# Nanobody variants against a Vibrio acyl-CoA synthetase

The target is an acyl-CoA synthetase from Vibrio, possibly a single domain of it.

Target sequence: MKALITILCMFFAFTATAGERMVQNNKKLYSDTFASKEEAINAGFNMYDSLASANDNQLRWKLNPTGQSVVGHSMNVESAQVRVEEVPVSRGTVEYRAIVDVDFNYRVNEDGR

Starting nanobody (VHH), numbered sequentially along the chain: QVQLVESGGGLVQAGDSLRLSCAASGRTFSLNHMAWFRQAPGKEREFVAAISWFKSLKYYADSVRGRFTISKDNAKNTVNLRMNSLKSEDTAIYYCAASEDASFRTIISPKSDFYWGQGTQVTVSS

Backbone model:
Amino acid sequence: MKALITILCMFFAFTATAGERMVQNNKKLYSDTFASKEEAINAGFNMYDSLASANDNQLRWKLNPTGQSVVGHSMNVESAQVRVEEVPVSRGTVEYRAIVDVDFNYRVNEDGR
Amino acid sequence: QVQLVESGGGLVQAGDSLRLSCAASGRTFSLNHMAWFRQAPGKEREFVAAISWFKSLKYYADSVRGRFTISKDNAKNTVNLRMNSLKSEDTAIYYCAASEDASFRTIISPKSDFYWGQGTQVTVSS
Repeated sequence: MKALITILCMFFAFTATAGERMVQNNKKLYSDTFASKEEAINAGFNMYDSLASANDNQLRWKLNPTGQSVVGHSMNVESAQVRVEEVPVSRGTVEYRAIVDVDFNYRVNEDGR
Repeated sequence: QVQLVESGGGLVQAGDSLRLSCAASGRTFSLNHMAWFRQAPGKEREFVAAISWFKSLKYYADSVRGRFTISKDNAKNTVNLRMNSLKSEDTAIYYCAASEDASFRTIISPKSDFYWGQGTQVTVSS
């Protein structure tokens, strides 16, 4: 079984070789809405702290680079910015939510041909 | 037990670029964040940019976002601030700061328990 798998991998190196490439991406993460701006600010910075301490699996979960074959342990957050926006939640009522704007990069395996 | 030394300040014209460096020495393994603050004459010291020590996650004040870039050189234990498209309102003494606090919220307000450098003057003439 292992010998057959090894030979198969060698044969695929003959036809076309998948390479790695760097991908730059951006995602906005949103908090729940809050009645006060201060609560939204706190939520935004808690989300920032989460990114700053996250391991690779946690980053993949949070940033979810869907439809890509991400190379293990390649997730890297570059920057995050926190801002707060007003959200109309009903007529005459405004709440606040944080937006964490995340710039990140990772490597992906490209399918060979 | 961490010492910070800034360099790279000077007199430039509006639109110019400048690069500040902050060298950290001592027990730097205990740091969680490094940041730049600035203080214009007659104003309070304000946050400019920060970088988390281990993930190199960056955060910028709105007034500098898109113009300034903070970066870290692990080999030299230095944090750099590249300042592009400088404006007269960027004139200030720029201070390097370092914090052992894991919570990022604490780095955006100047605190006496941070490690502080001596400051480097940046003057932008119009």

All structures here are computer models, and every effect on binding is predicted from them rather than measured.

Variant 1. Y59W changes a CDR2 tyrosine of the starting design, the initial reference. Y59 lies against target F45, Y48, Q81 and V82 and hydrogen-bonds to the V82 backbone. With Y59W, the predicted hold on the target loosens sharply. No reliable binding arrangement emerges. Tryptophan may be too bulky for this spot between helix and strand, and it lacks the hydroxyl.

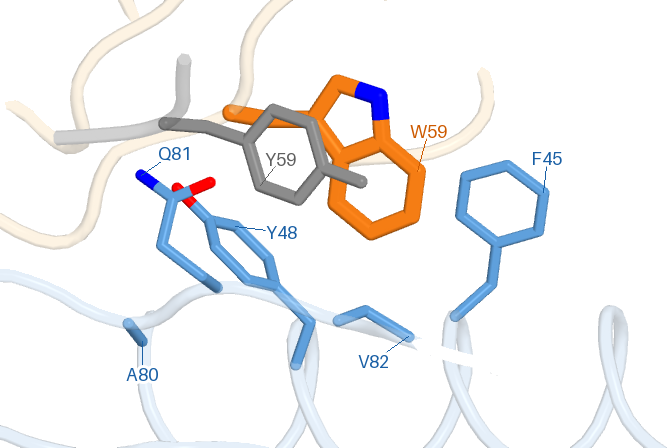
Y59W beside target F45, Y48, Q81 and V82, with the old side chain in gray, the new one in orange and target residues in blue. In every panel, a dashed line is a polar contact in that particular model; the discussion ignores those that don't recur across predictions.

Variant 2. Y59Q replaces the same ring, between target F45, Y48 and V82, with a flexible amide. As far as predicted binding goes, it is strongly detrimental. The model again fails to place the binder with confidence. Glutamine can form hydrogen bonds, but probably cannot supply tyrosine's reach or flat packing surface.

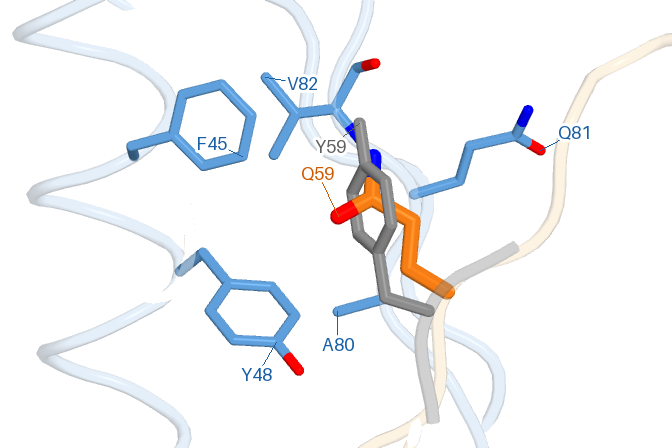
Y59Q with target F45, Y48, A80, Q81 and V82.

Variant 3. S56R/F104Y alters two loops. S56 in CDR2 only grazes target V77 and E78, while F104 in CDR3 rests against target F45 and Y48 and makes a backbone hydrogen bond to D49. Predicted affinity is severely compromised. No dependable pose remains. Either the long arginine or the added hydroxyl could crowd the interface, and their effects cannot be separated.

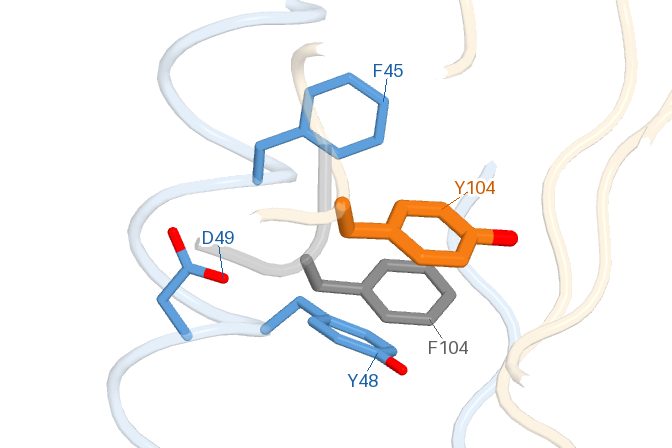
F104Y with target F45, Y48 and D49.

Variant 4. F114N changes a CDR3 residue that has no lasting contact with the target. The variant shows a gain in computed affinity and becomes the reference. N114 also stays clear of the target, and the salt bridge from framework R65 to target D101 disappears. The contacts do not explain the gain.

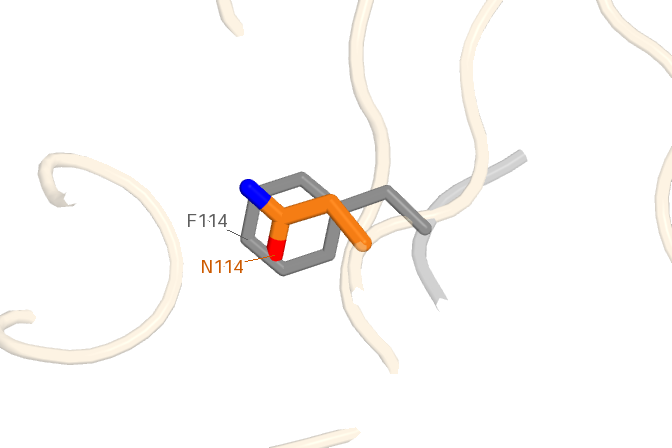
F114N, with no target residue near enough to be drawn.

Variant 5. R105S shortens a CDR3 arginine that, in the reference, forms a salt bridge with target E38, hydrogen-bonds to N42 and leans on F45. The binder's modelled hold loosens. Serine merely brushes F45, so it appears too short to work along this face of the target helix.

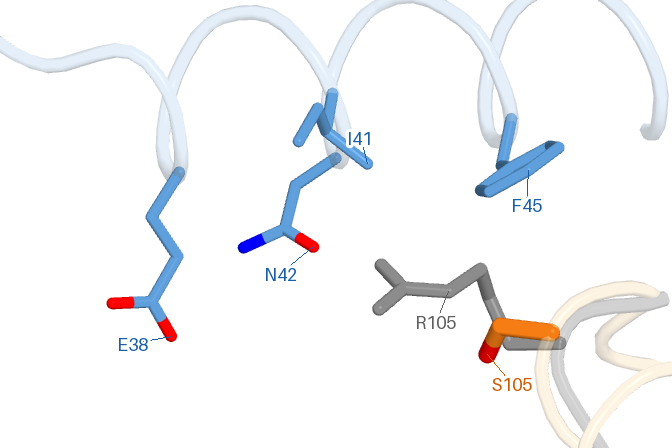
R105S with target E38, I41, N42 and F45.

Variant 6. Y59F removes only the hydroxyl from the tyrosine that touches target F45, Y48 and A80 to V82 and bonds to the V82 backbone. For predicted binding, this is highly detrimental. The pose becomes uncertain even though the ring remains. Together with the tryptophan and glutamine results, this suggests that the site needs both a ring of this size and its precisely placed hydrogen bond.

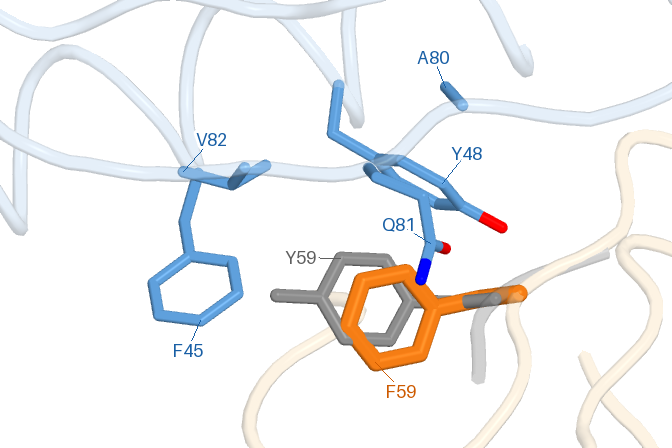
Y59F with target F45, Y48, A80, Q81 and V82.

Variant 7. R105A cuts the side chain that spans target E38, N42 and F45 back to a methyl group. Expected affinity is badly compromised. Alanine makes no persistent target contact. Like serine, it probably leaves too much of this helix uncovered.

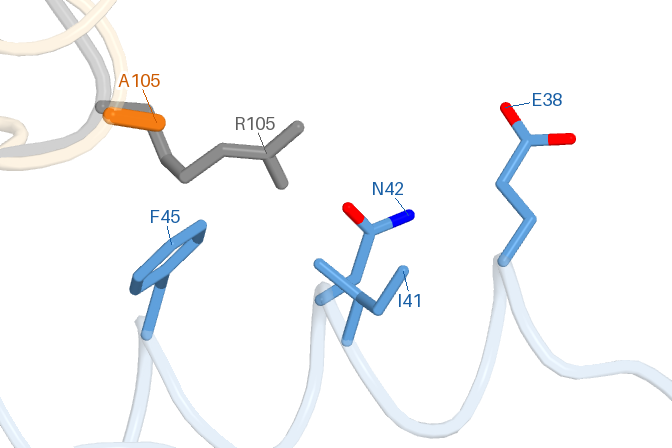
R105A with target E38, I41, N42 and F45.

Variant 8. L57D changes a CDR2 leucine that nestles among target Y48, L51, A52, V77, S79 and A80, with its backbone hydrogen-bonded to Y48. The prediction is a large loss in affinity. The binder finds no well-defined position. This pocket is mostly nonpolar, and burying a carboxylate in it is likely to be costly.

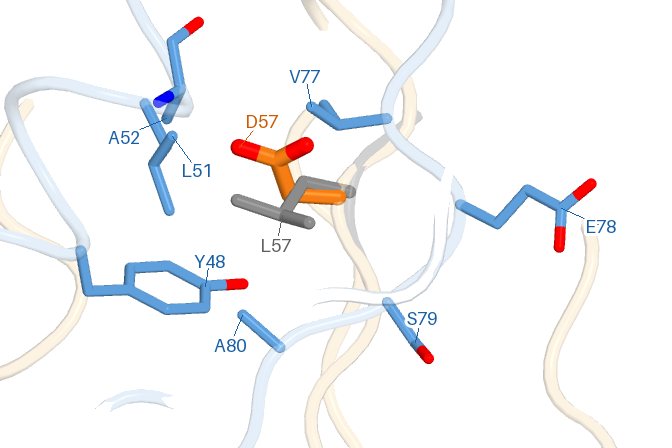
L57D, laid onto the reference pose, with target Y48, L51, A52, V77, S79 and A80.

Variant 9. F54P/K111T changes one residue in CDR2 and one in CDR3, neither in regular contact with the target. The predicted hold tightens greatly, and this becomes the reference, with F114N retained. P54 now sits against target S53, while T111 stays out of contact. Binder S52 gains packing and a hydrogen bond with target Y48, and binder K55 gains a backbone-to-backbone hydrogen bond with target A52. Proline may fix CDR2 in a shape that fits the end of the helix, though this pair alone cannot assign the credit.

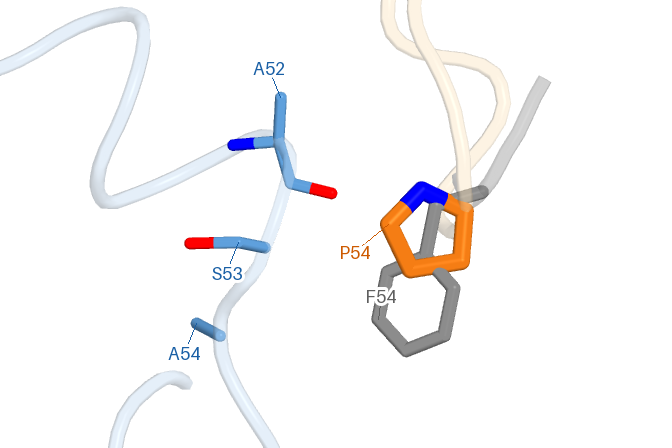
F54P with target A52, S53 and A54.

Variant 10. P54I replaces the proline next to target S53 with a branched hydrophobic residue. It is very detrimental to modelled binding. I54 makes no stable contact, and the newly gained links from binder S52 to target Y48 and from the binder K55 backbone to target A52 vanish. Since T111 is still present, those links seem to depend on proline, probably through its restraint of the backbone.

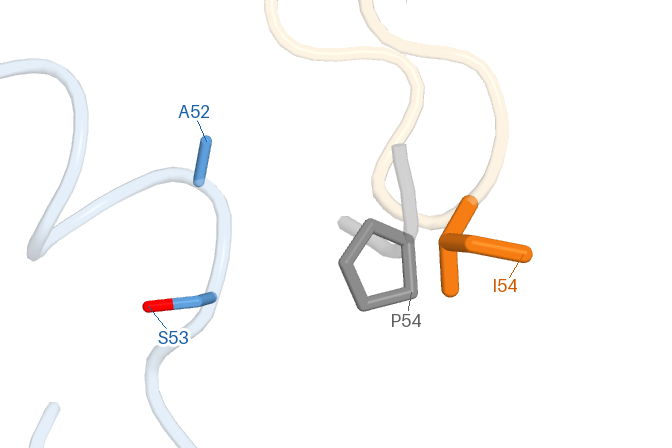
P54I with target A52 and S53.

Variant 11. S103R lengthens a CDR3 serine that just skims target D49. Predicted affinity is compromised. The arginine also only skims D49 and forms no salt bridge, so a nearby opposite charge is not enough. The contacts give no clear reason for the decline.

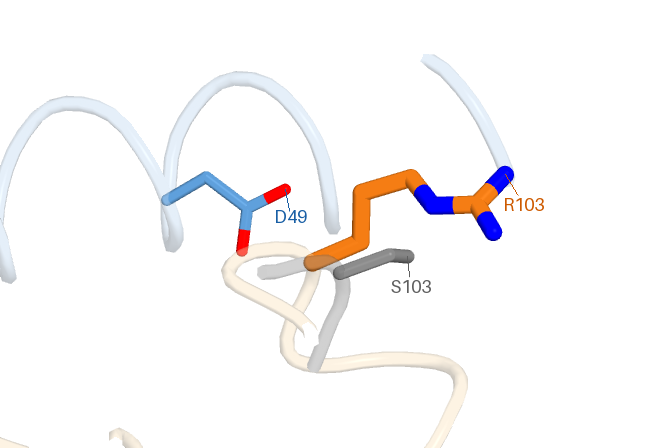
S103R with target D49.

Variant 12. L57F puts an aromatic ring in place of the leucine enclosed by target Y48, L51, A52 and the V77 to A80 strand. The computed result is a heavy loss in affinity. No trustworthy complex is obtained. Phenylalanine is suitably nonpolar but is probably too large and rigid for the pocket.

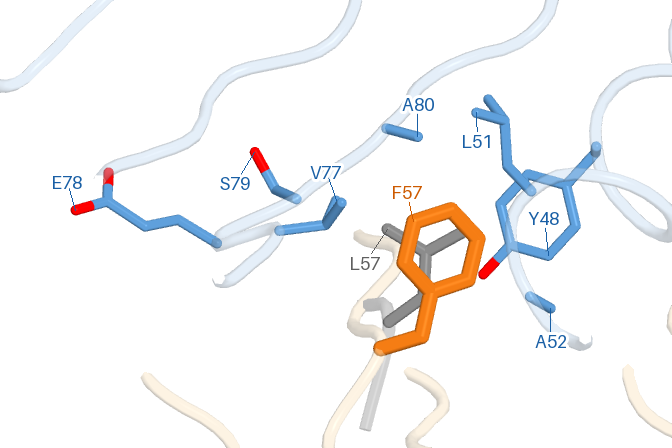
L57F with target Y48, L51, A52, V77, S79 and A80.

Variant 13. R105Y exchanges the arginine contacting target E38, N42 and F45 for an uncharged aromatic residue. The predicted hold is essentially unchanged, and the reference keeps R105. Tyrosine lies against F45 but makes neither polar interaction. Given the losses with serine and alanine, a side chain large enough to cover F45 seems to matter more than charge, with ring packing perhaps offsetting the missing bonds.

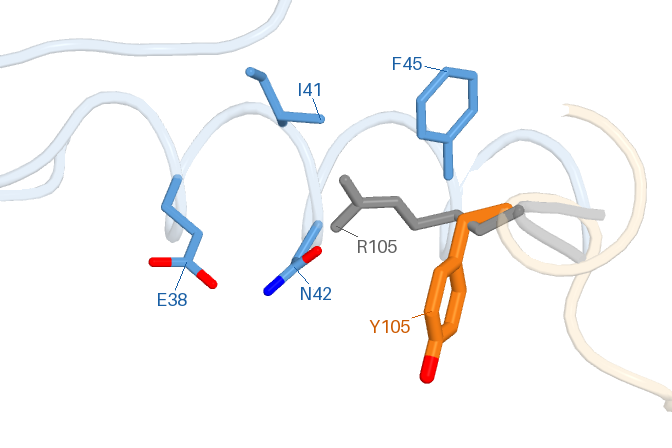
R105Y with target E38, I41, N42 and F45.

Variant 14. K55R changes a CDR2 lysine that touches target A52, pairs with its backbone, hydrogen-bonds to the A54 backbone and forms a salt bridge with D56. The mutation is predicted to be beneficial and is carried into the reference. Arginine keeps all these interactions and also reaches target L59 and V77. Its longer side chain and flat guanidinium group likely add packing while preserving the charge.

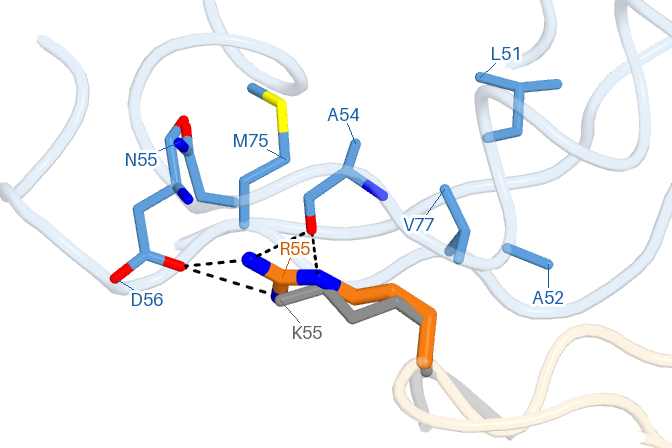
K55R with target A52, A54, D56 and V77.

Variant 15. R55W replaces that arginine, which lies against target A52, L59 and V77 and bonds to A54 and D56. Modelled affinity is deeply compromised. The binder can no longer be positioned reliably. Tryptophan offers nonpolar surface, but it probably lacks the flexibility this site needs, and it cannot form the salt bridge.

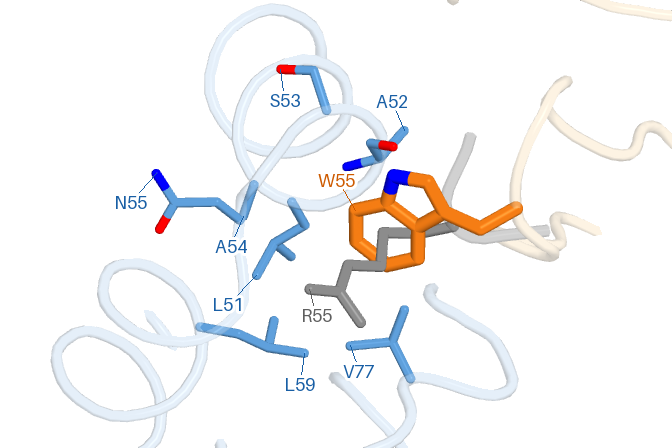
R55W, laid onto the reference pose, with target A52, A54, L59 and V77.

Variant 16. S52L/L57I changes two CDR2 residues that both touch and hydrogen-bond to target Y48, with L57 also filling the adjacent pocket. The variant gives a large predicted loss in affinity. L52 contacts target Y48 and A52, but both hydrogen bonds are gone, and I57 no longer reaches target S79 or A80. Binder R55 trades its contact with target V77 for a bond to the M75 backbone, binder K58 loses its backbone pairing with target E78, and binder Y59 leaves target F45. The loop appears displaced, though neither mutation can be blamed alone.

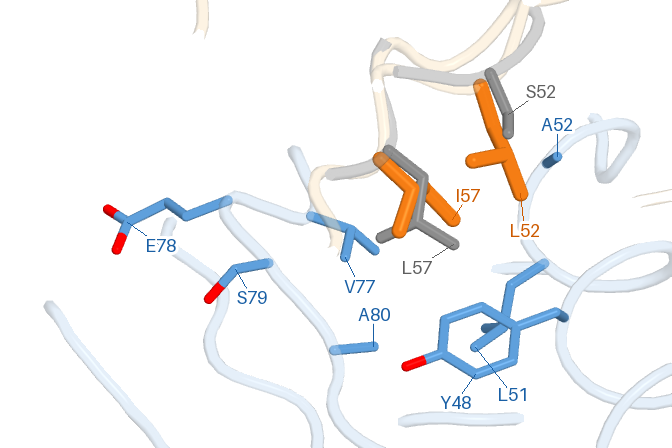
S52L/L57I with target Y48, L51, A52, V77, S79 and A80.

Variant 17. P54S/L57I changes the proline beside target S53 along with the pocket leucine beside target Y48 and V77. The computed hold loosens. Here I57 keeps all of leucine's contacts, S54 hydrogen-bonds to the backbone of target A52, and binder K58 gains contact with target E78. However, binder S52 loses its bond to target Y48, and binder R55 loses its backbone bond to target A52 and its contact with V77. The resemblance to P54I suggests that removing proline contributes, but a cost from isoleucine cannot be excluded.

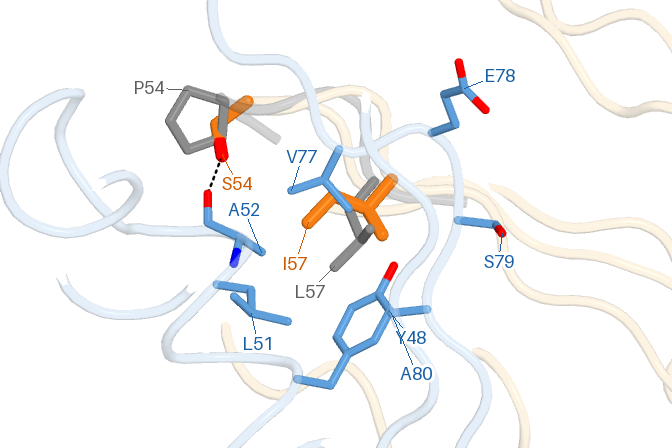
P54S/L57I with target Y48, L51, A52, V77, S79 and A80.

Variant 18. P54E puts an acidic residue in place of the proline resting on target S53. In the prediction, this is markedly detrimental. E54 has no consistent contact, binder S52 leaves target Y48, and the backbone bond from binder R55 to target A52 breaks. Isoleucine produces the same pattern, which points to loop shape more than charge.

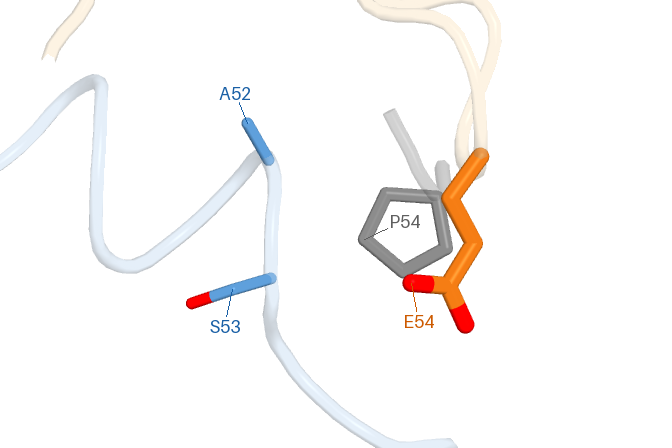
P54E with target A52 and S53.

Variant 19. L57A shrinks the leucine held among target Y48, L51, A52, V77, S79 and A80. Expected affinity is greatly compromised. The model settles on no credible pose. Alanine probably leaves the pocket largely empty.

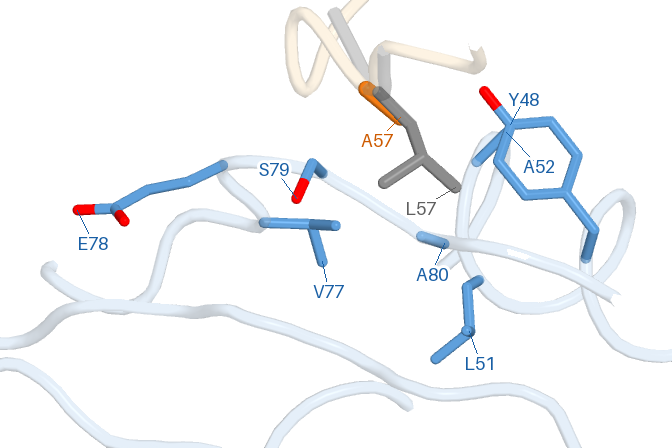
L57A with target Y48, L51, A52, V77, S79 and A80.

The best design overall is variant 14, which carries F54P/K55R/K111T/F114N. Its interface is modelled with confidence, and it is predicted to bind far better than the starting design.

Final sequence: QVQLVESGGGLVQAGDSLRLSCAASGRTFSLNHMAWFRQAPGKEREFVAAISWPRSLKYYADSVRGRFTISKDNAKNTVNLRMNSLKSEDTAIYYCAASEDASFRTIISPTSDNYWGQGTQVTVSS

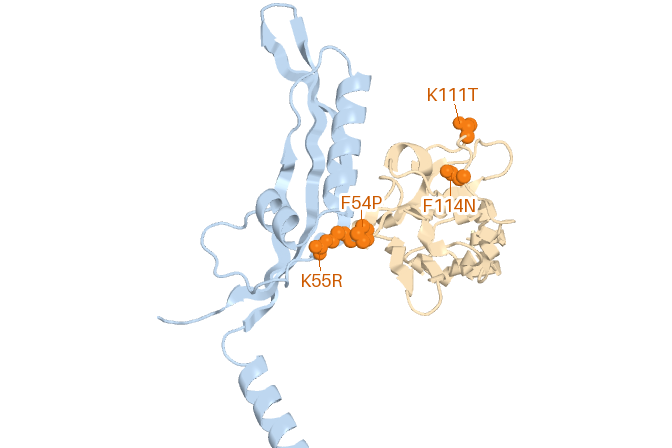
The whole final complex, with the target in pale blue, the binder in pale orange and the side chains that differ from the start as orange spheres.

Against this target, the predictions favor a binder that covers the helix around F45, Y48 and A52 and pairs with the neighboring strand. CDR2 carries much of the interface. It does best with leucine at 57 in the nonpolar pocket and tyrosine at 59 reaching the target V82 backbone, while the backbone of binder K58 pairs with target E78 and A80. Proline at 54 appears to position binder S52 against target Y48. Position 55 suits a long, positive side chain near target D56, with arginine ahead of lysine.

In CDR3, the favored design keeps F104 and I108 against target F45, along with a large residue at 105, either arginine or tyrosine. It also carries T111 and N114, though neither has a contact that shows a role.

The predictions argue against charged, aromatic or very small residues at binder position 57, even close substitutes for Y59, and replacing P54. They also disfavor tryptophan at 55, arginine at 103 and short side chains at 105.